Student: The target is an Xcc1710-like domain-containing protein from Alphaproteobacteria: MNDTPGDPAASYQVVERYGTGRFQISGQSFESSVLVFPERVQTWPIMTFAELDEAAFAPVLEAADEIELLLIGCGPRMELVSQAMRAPLRAAGIVIEPMDTGAAARTFNLLLSEDRRVAAGLIALP

The starting binder is a nanobody: ELQLVESGGGLVQAGGSLTVSCAASGFIFRLLYLGWSRQAPGKERELVAGINIAGNTAYADTVKGRFTISRDNAKNTLYLQMNSLKPEDTAMYYCARLRTGRRSRVIEVDYWGQGTQVTVSG

The two are predicted to dock like this:
């Protein structure tokens, strides 16, 4: 591997694996849902899509100047996100895109590799 | 792979109107930053309109007030409505994928379609 000083992607997170109840992200294992930002990851205390509420988005709103798009991995299949739930994020300049968790993980990696301002909330698969 | 296919170009008289369209495939359309660039004979390409994933638009000063960019996410189609056309609007019009990097914040065009010719006479 040739290290190039100043490679802008060197600190970017990568969702490497996902499966029942867990993720591997940039060499670290999680046994919970996660919020993945471009250069950091944290646990997300949401076990199912039905538990999602406005409070769950507080860390995303705190990152509003870093991102424009939040992918939501809803679990095994896409779920509908209401306009009421979208409104605080839209006011902060963040668009929500729901999809299944696997699709969200793969789309996050792709968009971030293109240097897009994206985060992902990945709800763990049952 | 992303594909952008323009249509709707043609010959129009000065003062007239024309709408060009761009059909996109090969990527999730609603996640694309999109725009229209044009290249007049003997000139460099110029980005004339952009629309981000939230639907916010921006225009070059030379077309502001006359051109309207819009997107239809249900039809995977980008539009440019051009009103009050002038002979200097004569150009090949390209549907473009735009990028704003996390670190640079500069808007760049990183992919173009084949283009559609718009010719304004008179």
């Amino acid at each position: 591997m040739n290290d190039t000083p100043g490679d802008p992607a060197a600190s970017y997170q990568v969702v490497e694996r996902y499966g029942t109840g867990r993720f591997q992200i940039s060499g670290q294992s999680f046994e919970s849902s996660v919020l993945v930002f471009p250069e950091r990851v944290q646990t997300w205390p949401i076990m199912t899509f039905a538990e999602l509420d406005e409070a769950a988005f507080a860390p995303v709103l705190e990152a509003a100047d870093e991102i424009e798009l939040l992918l939501i991995g809803c679990g095994p299949r896409m779920e509908l996100v209401s306009q009421a739930m979208r409104a605080p994020l839209r006011a902060a300049g963040i668009v929500i895109e729901p999809m299944d968790t696997g699709a969200a993980a793969r789309t996050f990696n792709l968009l971030l590799s293109e240097d897009r301002r994206v985060a992902a909330g990945l709800i763990a698969l049952p | 792979e992303l594909q952008l296919v323009e249509s709707g170009g043609g010959l129009v008289q000065a003062g007239g109107s024309l709408t060009v369209s761009c059909a996109a495939s090969g990527f999730i359309f609603r996640l694309l930053y999109l725009g229209w660039s044009r290249q007049a004979p003997g000139k460099e390409r110029e980005l004339v309109a952009g629309i981000n994933i939230a639907g916010n638009t921006a225009y070059a000063d030379t077309v502001k007030g006359r051109f309207t960019i819009s997107r239809d996410n249900a039809k995977n189609t980008l539009y440019l409505q051009m009103n009050s056309l002038k002979p200097e609007d004569t150009a090949m019009y390209y549907c473009a994928r735009l990028r704003t990097g996390r670190r640079s914040r500069v808007i760049e065009v990183d992919y173009w379609g084949q283009g559609t010719q718009v010719t304004v006479s008179g």

Where do they meet?

Tutor: Numbering runs sequentially along each chain, without an antibody scheme. The binder's CDR1 and CDR2 loops cover a hydrophobic target patch including Leu69, Val95 and Leu111, flanked by Glu68 and Glu97. CDR3 reaches target Tyr12, Pro38 and a charged region containing Glu39, Glu114, Asp115, Arg116 and Arg117. All structures and outcomes here are computed, with no laboratory measurement behind them.

Student: I'm deciding whether to order the binder's Leu32→Ser variant. Is it predicted to bind better or worse than the start?

Tutor: Better, so it becomes the template, the design we build on and compare against. In CDR1, Leu32 has no lasting target contact, while serine just brushes target Arg116. Binder Arg105 also loses its hydrogen bond to the backbone of target Asp65, so the contacts don't explain the gain.

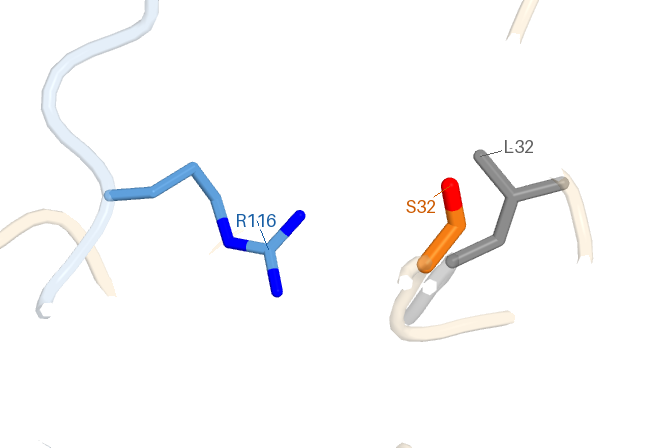
Leu32→Ser beside target Arg116, with the old side chain gray, the new one orange and the target residue blue. In every panel, a dashed line is a polar contact in that particular model; some don't hold up in repeat predictions, and the text doesn't count them.

Student: Will the target be bound less tightly after Arg103→Ile?

Tutor: Yes, far less tightly, by prediction. In CDR3, Arg103 forms a salt bridge with target Glu39, rests against Pro8 and hydrogen-bonds to its backbone. The candidate has no reliable pose, but isoleucine can supply neither polar interaction, which probably accounts for the drop.

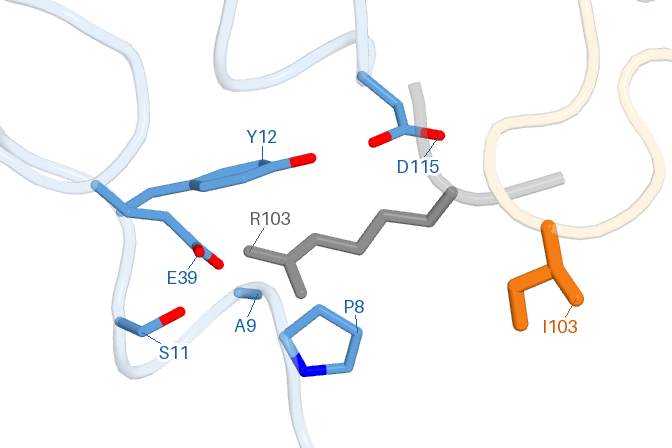
Arg103→Ile laid onto the template's pose, near target Pro8, Ser11 and Glu39.

Student: Would the binder bind better or worse after Arg99→His?

Tutor: Neither; predicted binding is similar, and the template stays. This CDR3 position trades a salt bridge with target Asp115 for packing against it and a hydrogen bond to the backbone of Glu114. Binder Arg105 regains its bond to target Asp65. The gains and the loss may cancel.

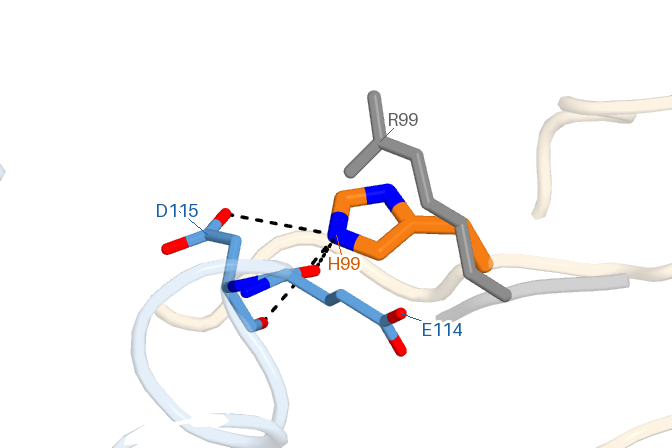
Arg99→His beside target Glu114 and Asp115.

Student: If I order Ile53→Arg + Arg102→Leu, should I expect better or worse binding?

Tutor: Expect much worse. In the template, CDR2's Ile53 lies against target Glu68, Leu69 and Val95. CDR3's Arg102 contacts target Tyr12, Pro38 and Arg117, pairs with Glu39, and bonds through its backbone to Asp115. The candidate cannot be placed with confidence. A charge at 53 may suit its hydrophobic neighbors poorly, but the two effects are inseparable.

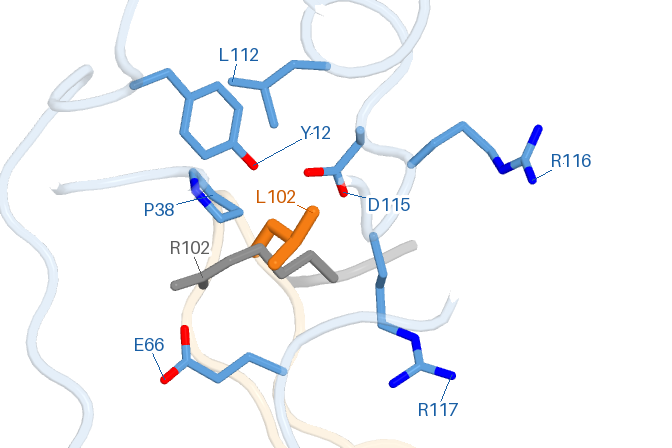
Arg102→Leu among target Tyr12, Pro38, Asp115 and Arg117.

Student: Does Arg30→Ser + Ser32→Ala loosen the hold on the target?

Tutor: Yes, the predicted hold is far weaker, and the pose is uncertain. CDR1's Arg30 packs against target Glu97 and forms a salt bridge that serine cannot make. Alanine removes the hydroxyl from a residue grazing target Arg116. Either loss could matter.

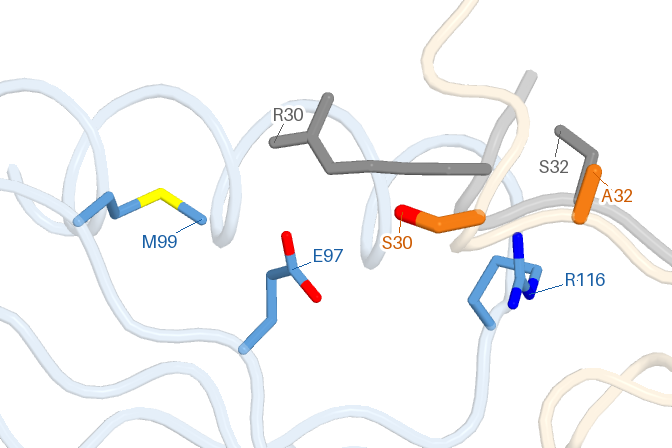
Arg30→Ser + Ser32→Ala near target Glu97, Met99 and Arg116.

Student: Is binding better or worse after Leu31→Phe + Thr100→Arg?

Tutor: Far worse in the prediction, with no dependable pose. CDR1's Leu31 fits against target Leu69 and Glu97, its backbone bonding to Arg116, while CDR3's Thr100 skims target Arg117. Phenylalanine may be too bulky, or the new arginine may be repelled by its positive neighbor.

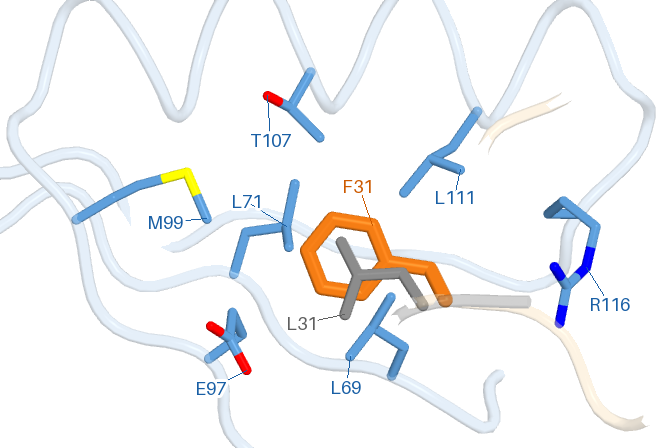
Leu31→Phe among target Leu69, Leu71, Glu97 and Leu111.

Student: Suppose I order Leu31→Trp + Arg99→His. How does it compare with the template?

Tutor: Predicted binding drops sharply, and no clear pose emerges. Histidine gives up the salt bridge to target Asp115, but that replacement is about neutral alone. This points to tryptophan, whose double ring probably overfills leucine's space by target Leu69 and Glu97.

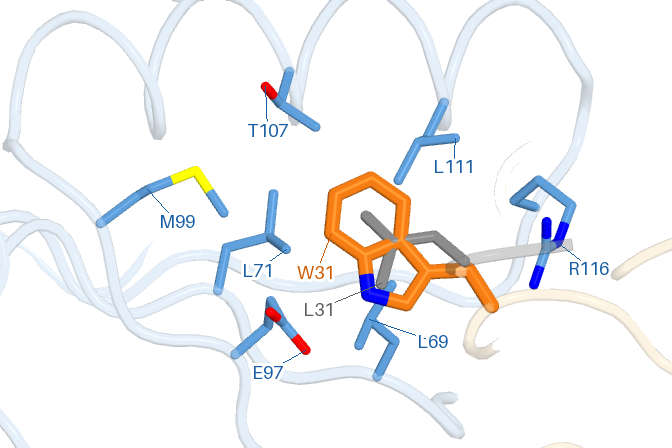
Leu31→Trp among target Leu69, Glu97, Met99 and Arg116.

Student: Will the target be held less tightly after Arg97→Asp?

Tutor: Yes, modelled binding weakens. Binder Arg97, in CDR3, forms a salt bridge with target Glu114. Aspartate is shorter and shares that glutamate's charge, so lost attraction is a plausible cause, though the new pose is too uncertain to inspect.

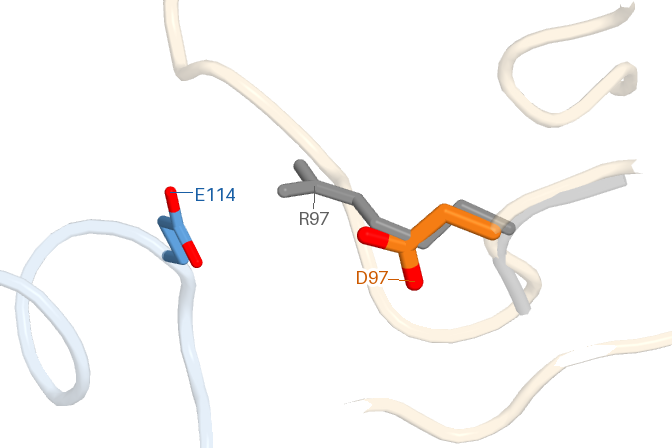
Arg97→Asp laid onto the template's pose, beside target Glu114.

Student: Would the binder do better or worse with Gly101→Pro?

Tutor: Better, by prediction, and this is the new template. The CDR3 glycine lightly touches target Asp115 and Arg117; proline only brushes Asp115. Binder Arg105 recovers its hydrogen bond to the backbone of target Asp65. Proline restricts backbone motion, so it may steady a useful loop shape.

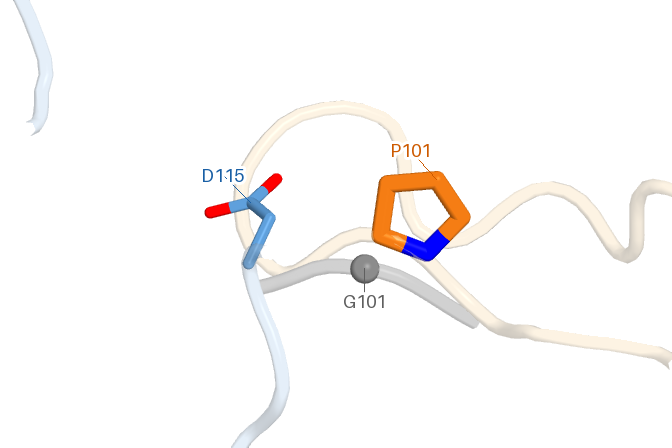
Gly101→Pro beside target Asp115.

Student: I'm considering ordering Arg99→His + Arg102→Ile. Does it bind better or worse?

Tutor: Better; predicted binding improves, and both replacements join the template. Position 99 exchanges a hydrogen bond to target Glu114's backbone for glancing contacts. Position 102 loses salt bridges to target Glu39 and Glu66 and hydrogen bonds to Tyr12 and Asp115, yet isoleucine still packs against Tyr12, Pro38, Asp115 and Arg117, and adds Arg116. Binder Arg30 and Ile53 shed some packing. A snug fit may matter more than charge at 102, although isoleucine is not tested alone.

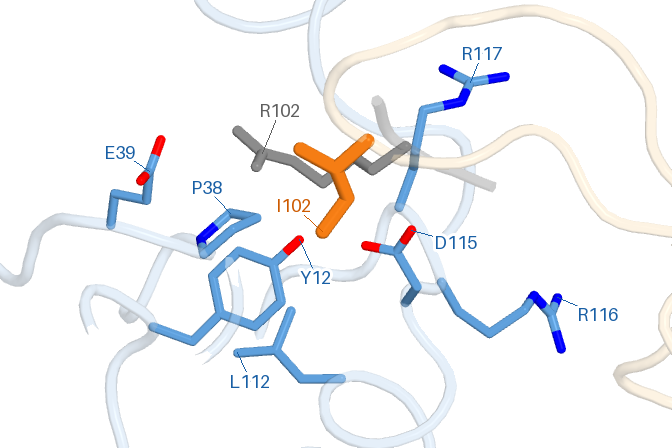
Arg102→Ile among target Tyr12, Pro38, Asp115, Arg116 and Arg117.

Student: Is the target bound less tightly after Tyr33→Pro + Ala54→Gly + Glu108→Ser?

Tutor: No, more tightly in the prediction, and all three carry forward. CDR1's Tyr33 has no persistent contact in this template, and proline only grazes target Arg116. Position 54 in CDR2 skims target Val95 either way, while 108 in CDR3 makes no stable contact before or after. The contacts leave this gain unexplained.

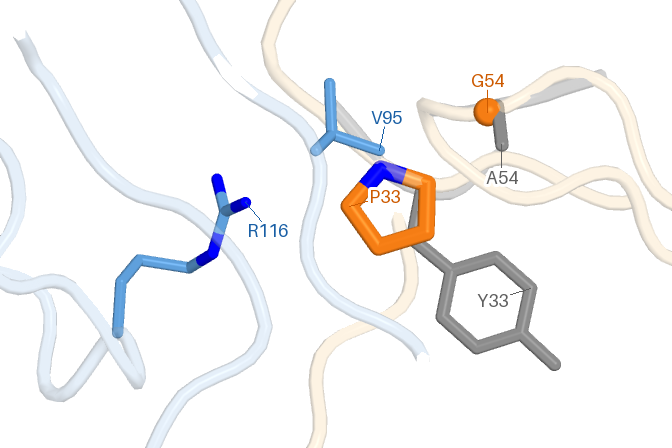
Ala54→Gly + Tyr33→Pro near target Val95 and Arg116.

Student: Better or worse with Pro33→Leu + Arg97→Lys + Arg103→Glu?

Tutor: Much worse, as computed, without a trustworthy pose. Arg103 now rests on target Pro8, hydrogen-bonds to Ser11 and pairs with Glu39, which would probably repel glutamate. Lysine at 97 keeps the charge but may reach target Glu114 less well, and leucine at 33 adds bulk near target Arg116. Any of these could contribute.

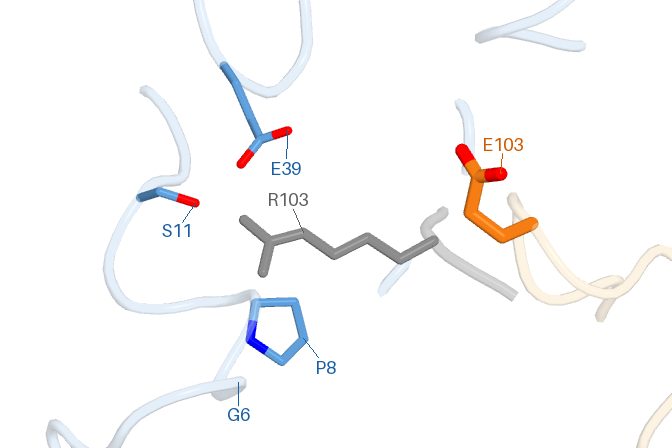
Arg103→Glu laid onto the template's pose, near target Pro8, Ser11 and Glu39.

Student: And if I order Arg103→Asp alone, does binding rise or fall?

Tutor: Predicted binding falls steeply. The pose is unresolved, but this candidate isolates position 103. A short acid replaces the long positive side chain that reaches target Pro8, Ser11 and Glu39, likely turning attraction into repulsion.

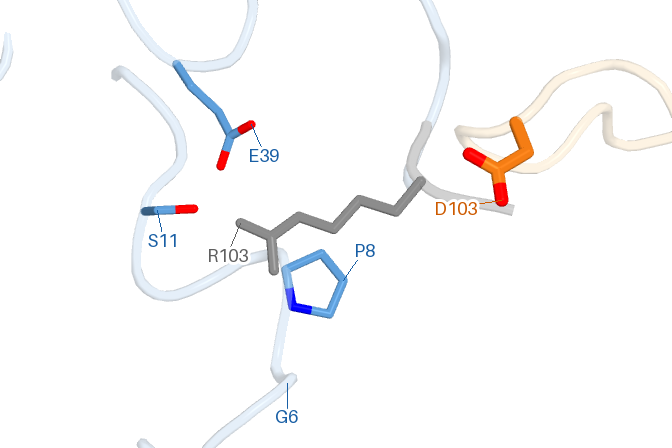
Arg103→Asp laid onto the template's pose, near target Gly6, Pro8, Ser11 and Glu39.

Student: Will Leu31→Trp + Ile53→Glu weaken binding?

Tutor: Yes, greatly, according to the prediction, which finds no convincing placement. Both original residues lean on target Leu69, with Leu31 also against target Glu97 and Ile53 against target Val95. Tryptophan may crowd that patch, while glutamate brings negative charge onto a hydrophobic surface near target Glu68.

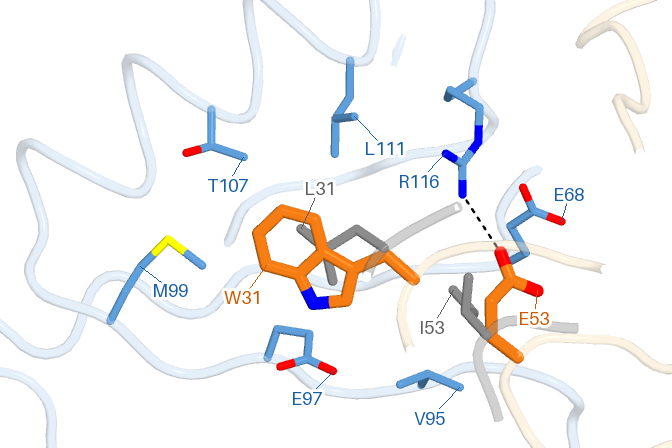
Leu31→Trp + Ile53→Glu near target Glu68, Val95, Glu97 and Leu111.

Student: Would binding be better or worse after Ser32→Ala + Ile102→Arg?

Tutor: Worse, the prediction suggests. Position 32 brushes target Arg116 either way. Arg102 regains its salt bridge to target Glu39 and backbone bonds to Asp115, and binder Arg30 packs against target Glu97 again. However, binder Arg103 loses its links to target Glu39 and Ser11, and binder Thr100 its packing against target Arg117. The adjacent arginines may compete for one glutamate, though alanine could share the blame.

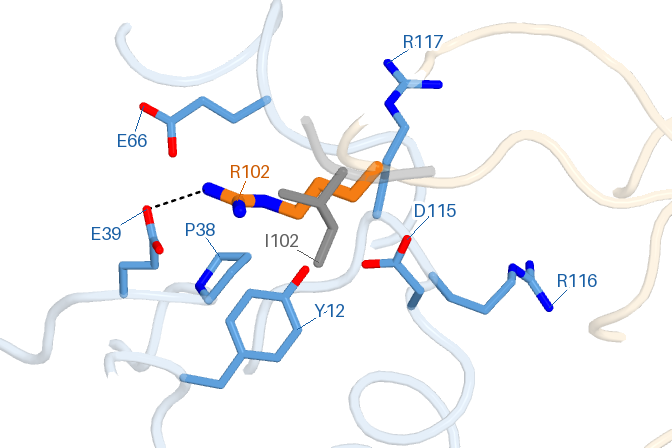
Ile102→Arg among target Tyr12, Pro38, Glu39 and Asp115.

Student: I'm weighing an order of Arg30→Phe + Ser32→Asn + Arg97→His. Better or worse than the template?

Tutor: Far worse in predicted binding. Phe30 lies against target Glu97 without the salt bridge, and binder His97 loses hold of target Glu114. New hydrogen bonds join Asn32 to target Arg116 and binder Arg103 to target Pro8's backbone. They apparently cannot offset the lost charge pairing, but no single replacement is isolated.

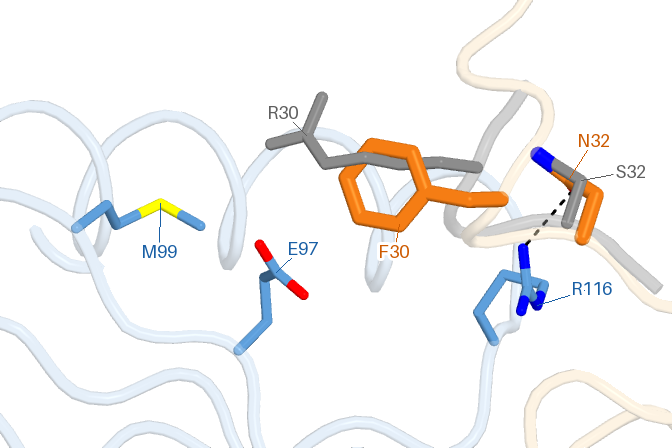
Arg30→Phe + Ser32→Asn near target Glu97, Met99 and Arg116.

Student: Will the target be bound less tightly after Arg97→Lys + Pro101→Leu + Arg103→Phe?

Tutor: Yes, expected binding is far weaker, with no settled pose. Phenylalanine cannot reproduce Arg103's polar links to target Ser11 and Glu39. Leucine may relax the loop near target Asp115, and lysine may alter the pairing with target Glu114. Their separate shares are unknown.

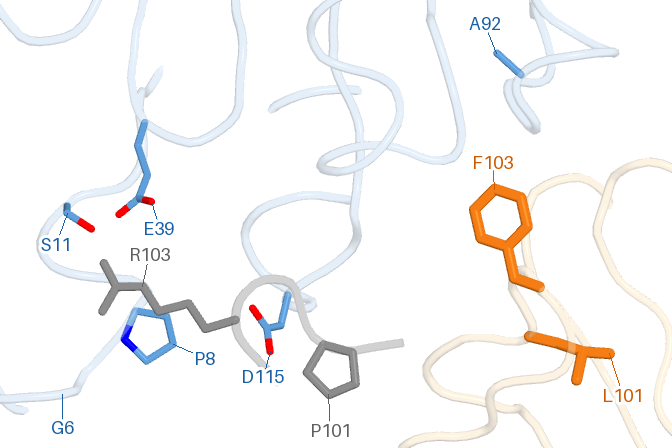
Arg103→Phe + Pro101→Leu laid onto the template's pose, near target Pro8, Ser11, Glu39 and Asp115.

Student: Which design comes out best overall?

Tutor: The one carrying Leu32→Ser + Tyr33→Pro + Ala54→Gly + Arg99→His + Gly101→Pro + Arg102→Ile + Glu108→Ser. It has a confidently modelled interface and is predicted to bind far better than the start: ELQLVESGGGLVQAGGSLTVSCAASGFIFRLSPLGWSRQAPGKERELVAGINIGGNTAYADTVKGRFTISRDNAKNTLYLQMNSLKPEDTAMYYCARLHTPIRSRVISVDYWGQGTQVTVSG

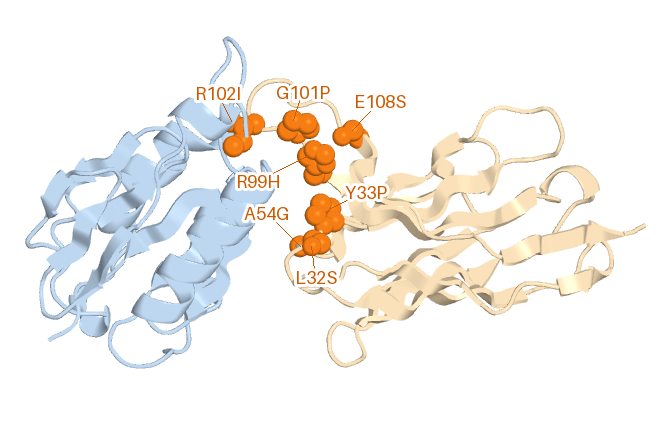
The final complex, with the target pale blue, the binder pale orange and side chains that differ from the start as orange spheres.

Student: So what does this target want from a binder?

Tutor: The predictions favor arginines at binder positions 30, 97 and 103, paired respectively with target Glu97, Glu114 and Glu39. Single replacements support this at 97 and 103; the evidence at 30 comes only from combinations.

They also favor medium-sized hydrophobic side chains: Leu31 against target Leu69, Ile53 against target Leu69 and Val95, and Ile102 against target Tyr12 and Pro38. Binder Thr100 adds packing against target Arg117, and binder Arg105 a hydrogen bond to target Asp65's backbone. The binder's Ser32 and Pro101 each help despite little direct contact, while Pro33, Gly54 and Ser108 are supported only as a group.

The predictions argue against acids at binder 97 or 103 and hydrophobic residues at 103. Less certainly, since those replacements come with others, they also disfavor large aromatic rings at 31 and either charge at 53.